# A nanobody against flavin prenyltransferase UbiX

Target, bacterial UbiX: MKRFVLAITGASGVVYGKRLFDCLKSQAEIHVVISERGAELLKIELGLKTSYFKGNNVVLHKTSKINTSIASGSFRLDGMVIVPASMGTIGRISAGVSGNLIERVADVMLKEKRKLIVVPREAPFSTIHLKNLLSLDQAGALILPASPGFYQGQNSVESLVDFVVARIMDQLGVDQDLMPPYEA

Starting nanobody, numbered sequentially rather than by an antibody scheme: QVQLQESGGGSVQPGGSLTLSCAASGYTFSGITMGWFRQAPGKENEGVAAIRRYSGKTTYADSVKGRFTISRDNAKDTVYLRMNSLKPEDTAIYYCASSGYIAGLGDEFDYWGQGTQVTVSS

Backbone model:
């Protein structure tokens, strides 16, 4: 069974993280870490408490507890997804700051050359934002913006969310059926 | 909130055919996997068939392979179970179920209909 870290931070679009969680929990061991701002947005946008993120193969971690198993390079992780990734979180990771568990696990993923998927949701981007995103890309992170496509008949909020979540799941190498297959 | 409404149940003679329908409605992520389950008197709930929304990939219980066909019409949010060559042991309450993710017949589904009775006897 694959092991993933799912981090939810303080950018609008926490529905992407919630949806990814729901789609992954039947297929993987999921370690969930939610920032304080991410928890606020879960309540504001979805009416959810962090206790939503539970299950037989689910571990919910506190961001303040840096000395956990997932913060160690010896703990095998098949991937980490930061969804949504706030530009502040992106900036701290790109600068090598490991002030909380999310930043620490991301740093471990980069140094161990393991899969790190970063899903920013921001408009417009500043030059600083773009430089930080480029820095993470050059360090080996996959930058996968929350930028849904409309070309496969996406005409609902749910289908737009699933466009992005399907792309994340494809990059994680897990089975998904969230959008129509692409046809040439 | 997701609602599932089964129809098409009834009584038929052995060897007969019957088609069940399940209409889905709701406001959330649902229908990535749709399935049929059944519960015969005195027995545990049993997965019968499941189908994925976009790929159309299907799974069947061994007891119904070759006799039952699951299909779906995504434009109508409706899933069907065509049951041919019915046997007395197919007598059960048939439940439609829905999941917002990929699920197999042994997995838990999130939403359930009220059930429709299928009786196979002379």

All structures and binding effects described here were computed, not measured.

## Where the CDR loops meet the target

Step 1 made Y54S, S55G and G100S. In CDR2, Y54 had lain along target residues D177 to P180 and, like S55, hydrogen-bonded to D177; in CDR3, the G100 backbone had bonded to target R19. The variant was predicted to bind far less strongly than the starting design. It had no reliable pose, perhaps because the smaller side chains weakened CDR2's hold.

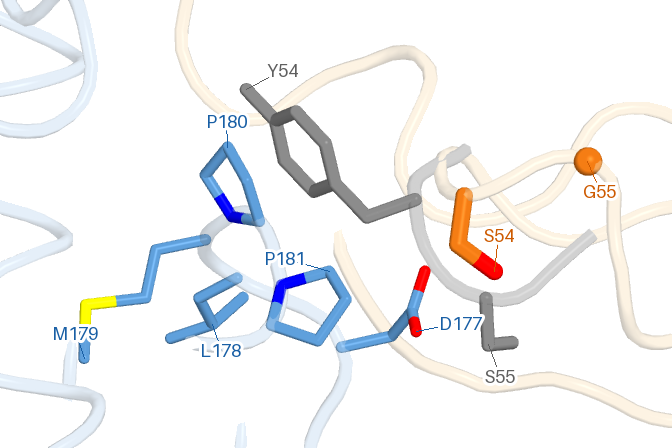
Y54S and S55G overlaid on the earlier pose beside target D177 to P181, with old side chains gray, new ones orange and target residues blue. The close-ups each come from a single predicted structure, whose polar contacts are dashed; some don't hold up in repeat predictions, and the text doesn't count them.

Step 2 combined F29V, I32K and G100N. In CDR1, F29 had rested against target V15, R19, E158, V161 and D162, and I32 against D177 and L178. Following these edits, predicted binding was far weaker. No convincing pose emerged; losing an aromatic ring and putting a charge beside target L178 were both plausible causes.

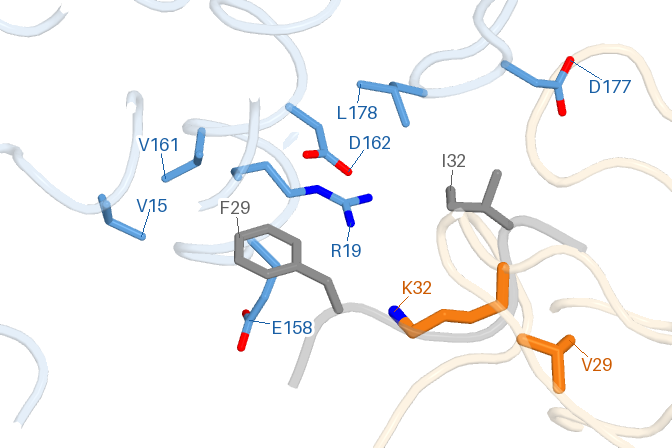
F29V and I32K overlaid on the earlier pose, near target R19, E158 and L178.

Step 3 tried G31D, at a position without steady contact, plus I32V near target L178 and G100K near target R19. Together they left the binder far less potent in the prediction. Its placement was uncertain, so contacts could not explain why.

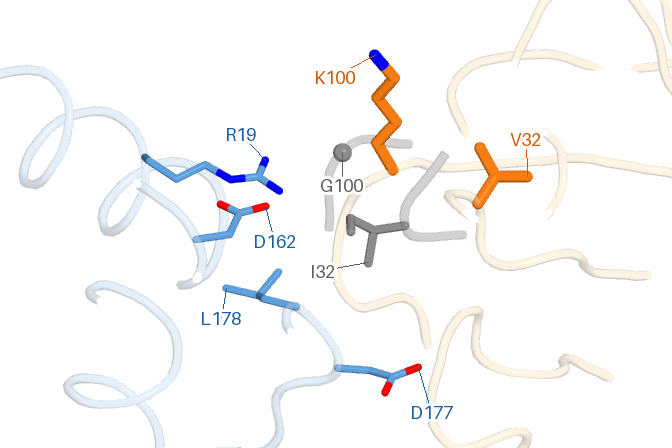
I32V and G100K with target R19, D162, D177 and L178.

Step 4 paired G31L with G100K, replacing the same two glycines. Against the target, this form was predicted to perform far worse, again without a dependable pose. Every variant so far had added a side chain at binder position 100 while keeping Y101, possibly an awkward combination.

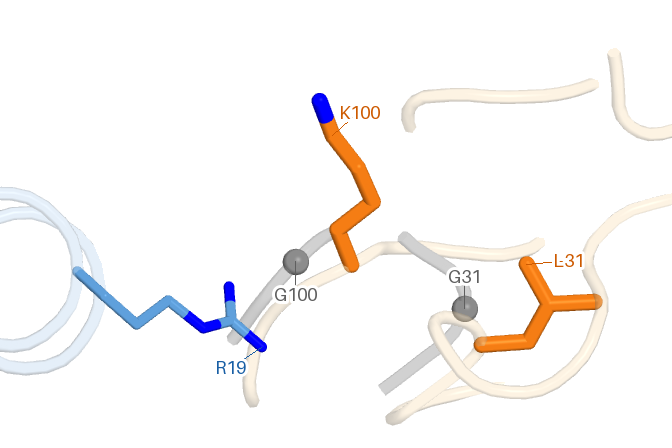
G100K and G31L with target R19.

## CDR3 and the target helices

Step 5 joined G100K to Y101G, removing a ring that had leaned on target C23 and S26. The variant seemed, by prediction, to bind less strongly than the starting design. K100 kept the backbone bond to target R19 but sat near the like-charged K18, while G101 made no lasting contact. Either could have cost affinity.

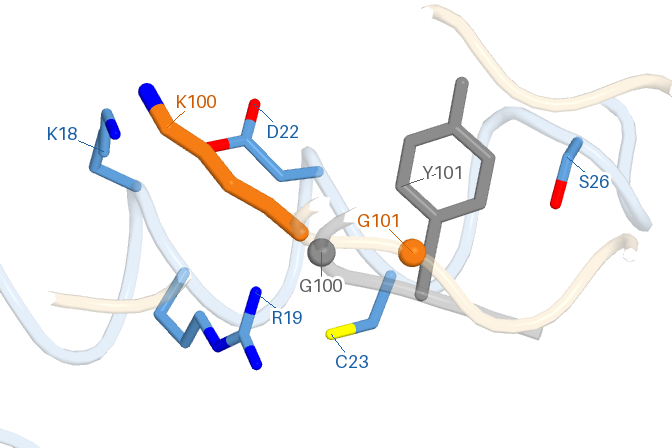
G100K and Y101G with target K18, R19, D22, C23 and S26.

Step 6 repeated G100K and Y101G and added F29W, enlarging the ring beside target R19, E158, V161 and D162. Following these edits, the binder was expected to bind more tightly, and it became the current lead. W29 touched those same residues. K100 now formed a salt bridge with target D22 and a hydrogen bond to target Y52, despite nearby K25, and the binder's I102 backbone bonded to target S26. Only F29W distinguished this variant from step 5, so the larger ring probably favored a seating that suited the lysine.

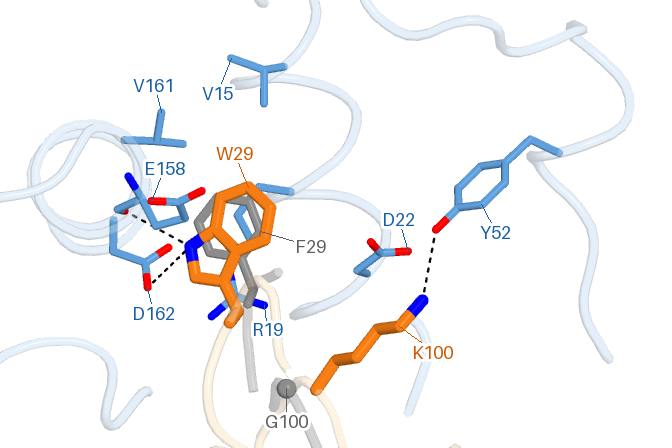
F29W and G100K among target residues including R19, D22, Y52 and E158.

## The target loop around D177

Step 7 introduced Y54W and S55D where the binder had hydrogen-bonded to target D177. The pair rendered it far less potent than the current lead in the prediction. No trustworthy pose remained. Repulsion between the new aspartate and target D177 was a likely cause, although the tryptophan may have contributed.

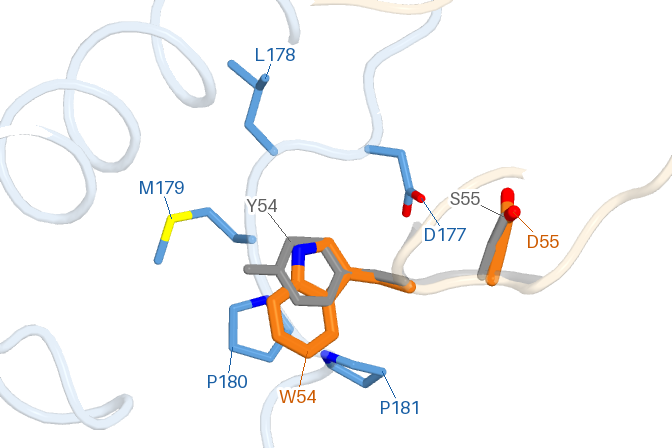
Y54W and S55D with target D177 to P181.

Step 8 made I32V and I102V. I32 had touched target D177 and L178; I102 had touched D175 and Q176 and bonded to S26. This form was predicted to perform better and became the current lead. The valines kept the same partners, so the contacts did not explain the gain.

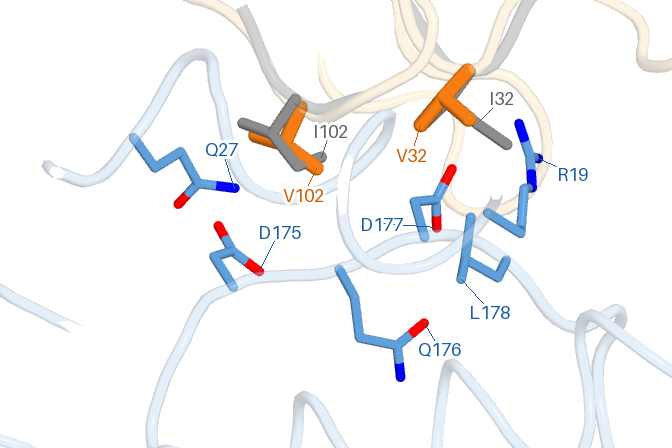
I102V and I32V near target D175 to L178.

## Around target R19 and E158

Step 9 tested W29Y and D107L. W29 had contacted target V15, R19 and V161 and hydrogen-bonded to D162 and the E158 backbone; D107 had only grazed target S26. The variant appeared to bind less strongly than the current lead in the model. Y29 gained a backbone bond to R19 but lost V15, V161 and the D162 hydrogen bond, and L107 made no steady contact. Tryptophan probably filled this site better.

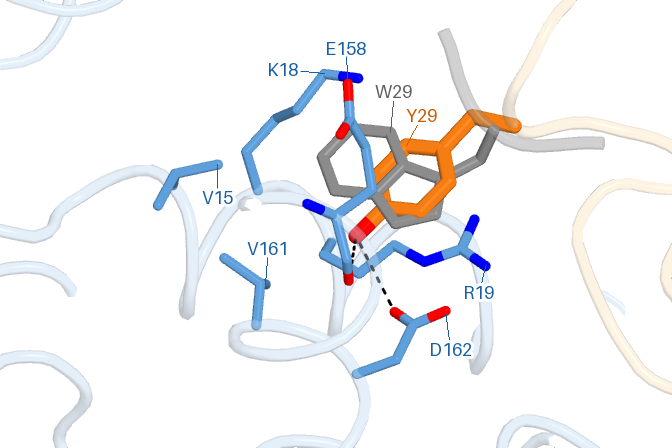
W29Y among target residues including V15, R19, V161 and D162.

Step 10 combined R52Y, R53Y and K100E. Binder R52 and K100 had formed salt bridges with target D175 and D22, respectively, and the R53 backbone had bonded to target D177. Following these edits, predicted binding was looser. The backbone bond survived, but both bridges disappeared. E100 paired with target R19 while sitting against the like-charged D22, apparently a poor exchange.

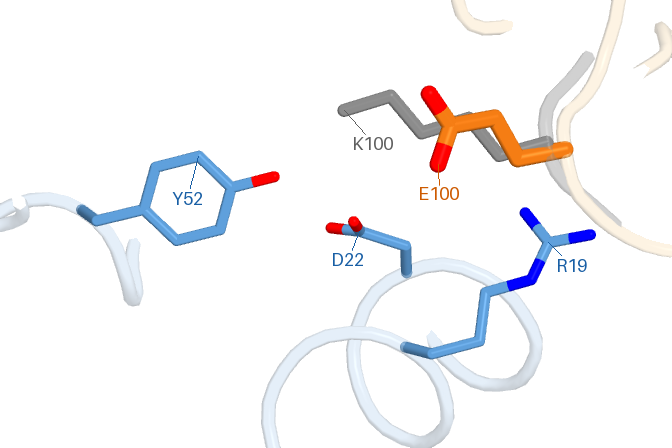
K100E with target R19, D22 and Y52.

Step 11 made G31L and F109Y, where neither original residue had steadily touched the target. The edits left computed potency about equal, and the current lead stayed. Neither new residue engaged the target, although the binder's S30 backbone gained a bond to target R19.

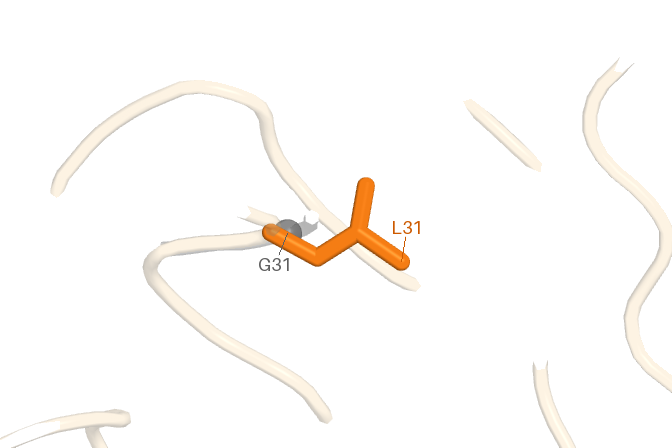
G31L, with no target residue close enough to draw.

Step 12 paired G31L with S30D, at another position lacking steady contact in the current lead. This form was predicted to perform better, and both edits were carried forward. D30 formed a salt bridge with target R19, while L31 remained unengaged. Elsewhere, W29 gained a backbone bond to R19 and Y54 reached target P181, while T28 left target E158. Since G31L had made little difference in step 11, the new charge pair was the likelier cause.

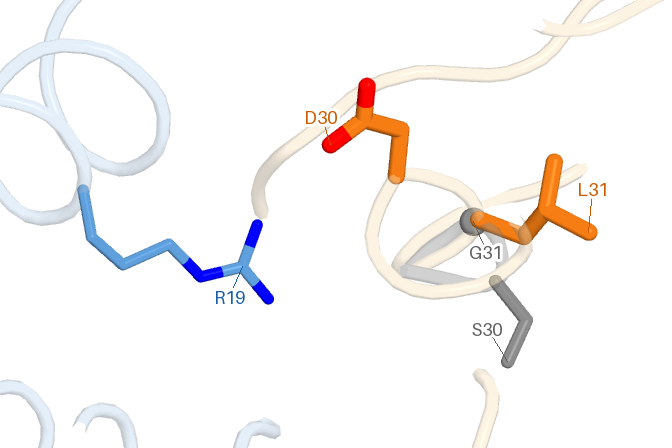
S30D and G31L with target R19, the old binder overlaid on the new pose.

Step 13 tried Y27N and F109Y. Y27 had hydrogen-bonded to target E158, whereas F109 had no steady partner. The variant was predicted to bind about as strongly as the current lead, which was retained. Neither replacement held a contact, suggesting that the E158 bond mattered little.

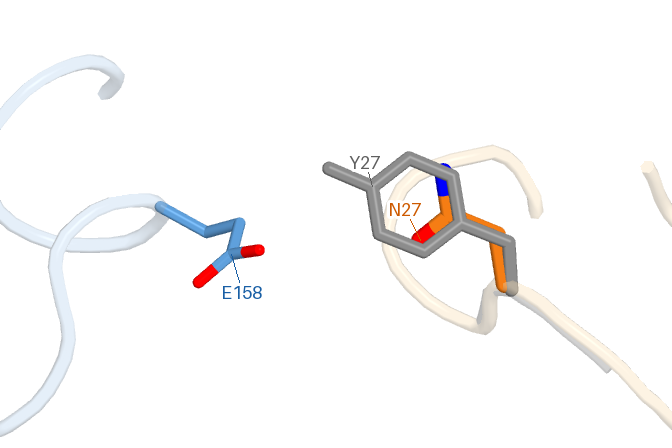
Y27N with target E158.

## CDR2 and the flanking contacts

Step 14 made Y27W, Y54W and V102I. Y27 had bonded to target E158, Y54 had spanned target D177 to P181, and V102 had lain against D175 to D177. Following these edits, expected binding weakened. W27 lost the bond, W54 no longer reached P181, and I102 kept valine's contacts. Given step 13, the extra bulk seemed a likelier culprit than the lost bond.

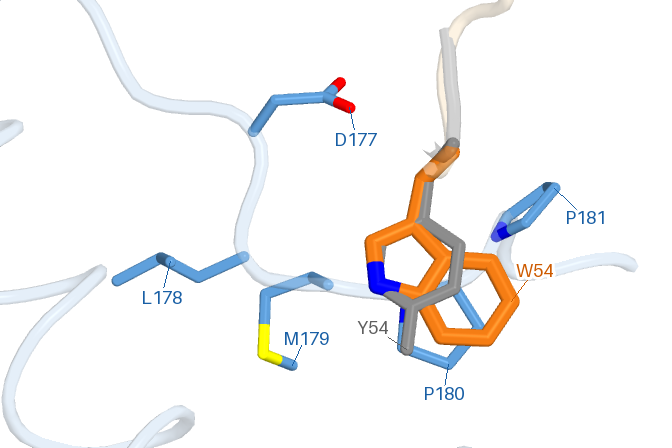
Y54W with target D177 to P181.

Step 15 paired Y27N, again removing the partner of target E158, with G56L at a binder position without steady contact. The edits left predicted potency about unchanged and were not kept. Neither new residue engaged the target, reinforcing the inference that Y27 was dispensable.

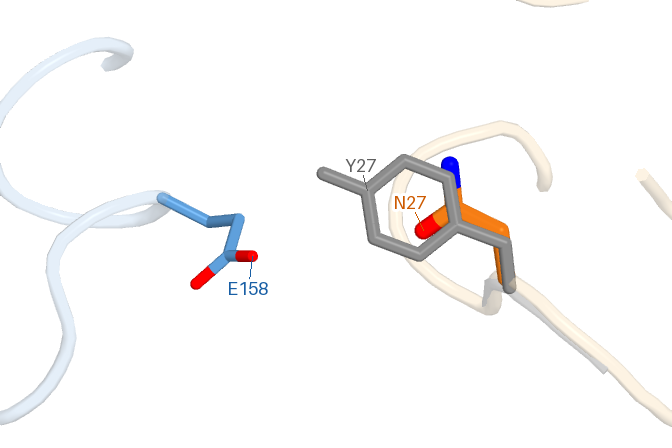
Y27N beside target E158.

Step 16 introduced R53P and Y54L. Both original residues had made backbone bonds to target D177, with R53 also near the like-charged target R19. This form performed far worse than the current lead in the prediction. Both bonds vanished, and L54 fell short of target P180 and P181. Proline lacks a backbone NH and restricts loop shape, so it may have disrupted the pairing.

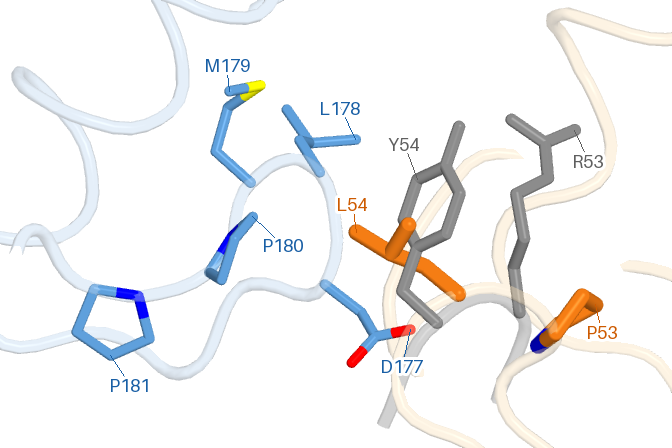
Y54L and R53P with target D177 to P181.

Step 17 made S55V and E108D. S55 had bonded to target D177 through both backbone and side chain, and E108 to target N56. The variant was predicted to bind far less strongly. D108 kept its bond, but V55 retained only the backbone one. Leaving the target's carboxylate against a nonpolar group was the probable cost.

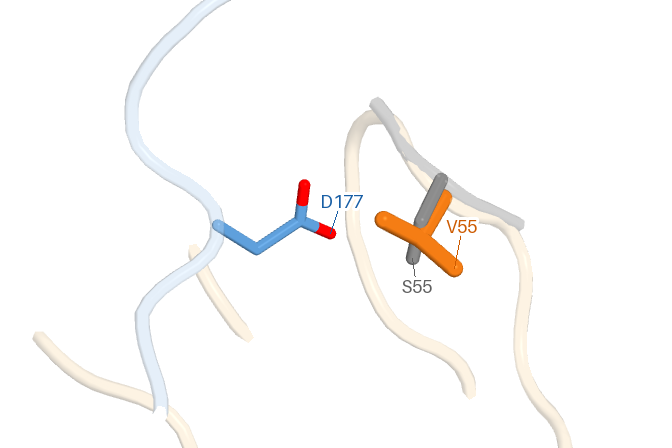
S55V with target D177.

Step 18 tried R53K and D107H. R53 had bonded to target D177 near R19, and D107 had brushed target S26. Following these edits, modelled binding was less tight. The D177 bond and faint S26 contact persisted, but binder W29 lost target R19 and V161 while gaining S159, hinting at an indirect shift in seating.

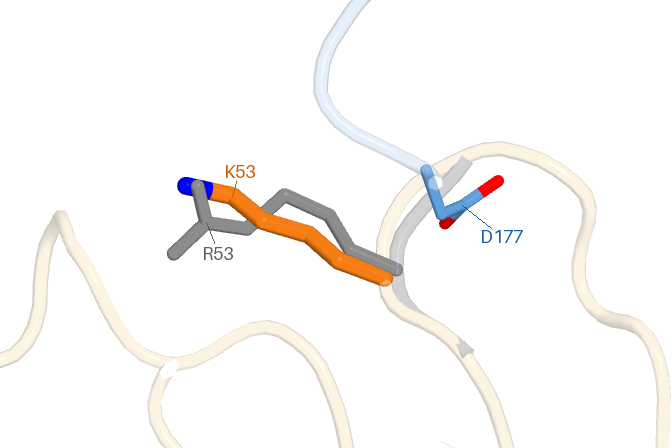
R53K with target D177.

## What the target wants from a binder

The best design came from step 12 and carried F29W, S30D, G31L, I32V, G100K, Y101G and I102V. It had a confidently modelled interface and was predicted to bind far better than the start.

Its sequence: QVQLQESGGGSVQPGGSLTLSCAASGYTWDLVTMGWFRQAPGKENEGVAAIRRYSGKTTYADSVKGRFTISRDNAKDTVYLRMNSLKPEDTAIYYCASSKGVAGLGDEFDYWGQGTQVTVSS

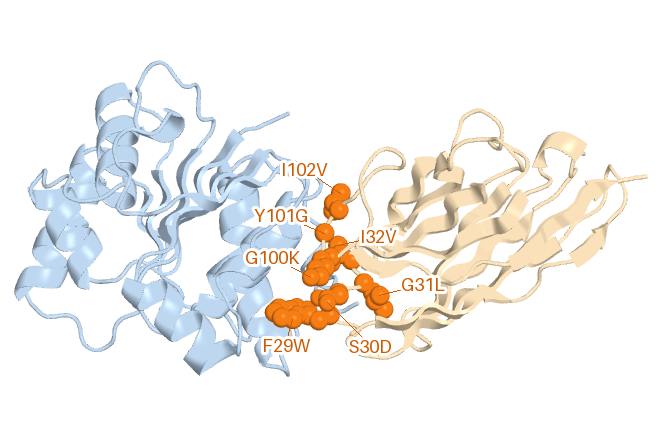
The final complex, with the target pale blue, the binder pale orange and side chains differing from the start as orange spheres.

At the target's helices, the predictions favored tryptophan at binder position 29, against R19, E158, V161 and D162, and an acid at 30 to pair with R19. Lysine at 100 suited target D22, but was favored only alongside W29 and G101.

At the target's D175 to P181 loop, they favored keeping binder R52 for its salt bridge, R53 and Y54 for their backbone bonds, the Y54 ring for coverage, and the S55 hydroxyl for D177. Valines suited binder positions 32 and 102, while 27, 31, 56 and 109 seemed more tolerant.

Most edits were tested in groups, so individual blame remained uncertain. The predictions nevertheless argued against smaller residues at binder position 29, an acid at 100, proline at 53, replacing Y54, and losing the hydroxyl at 55.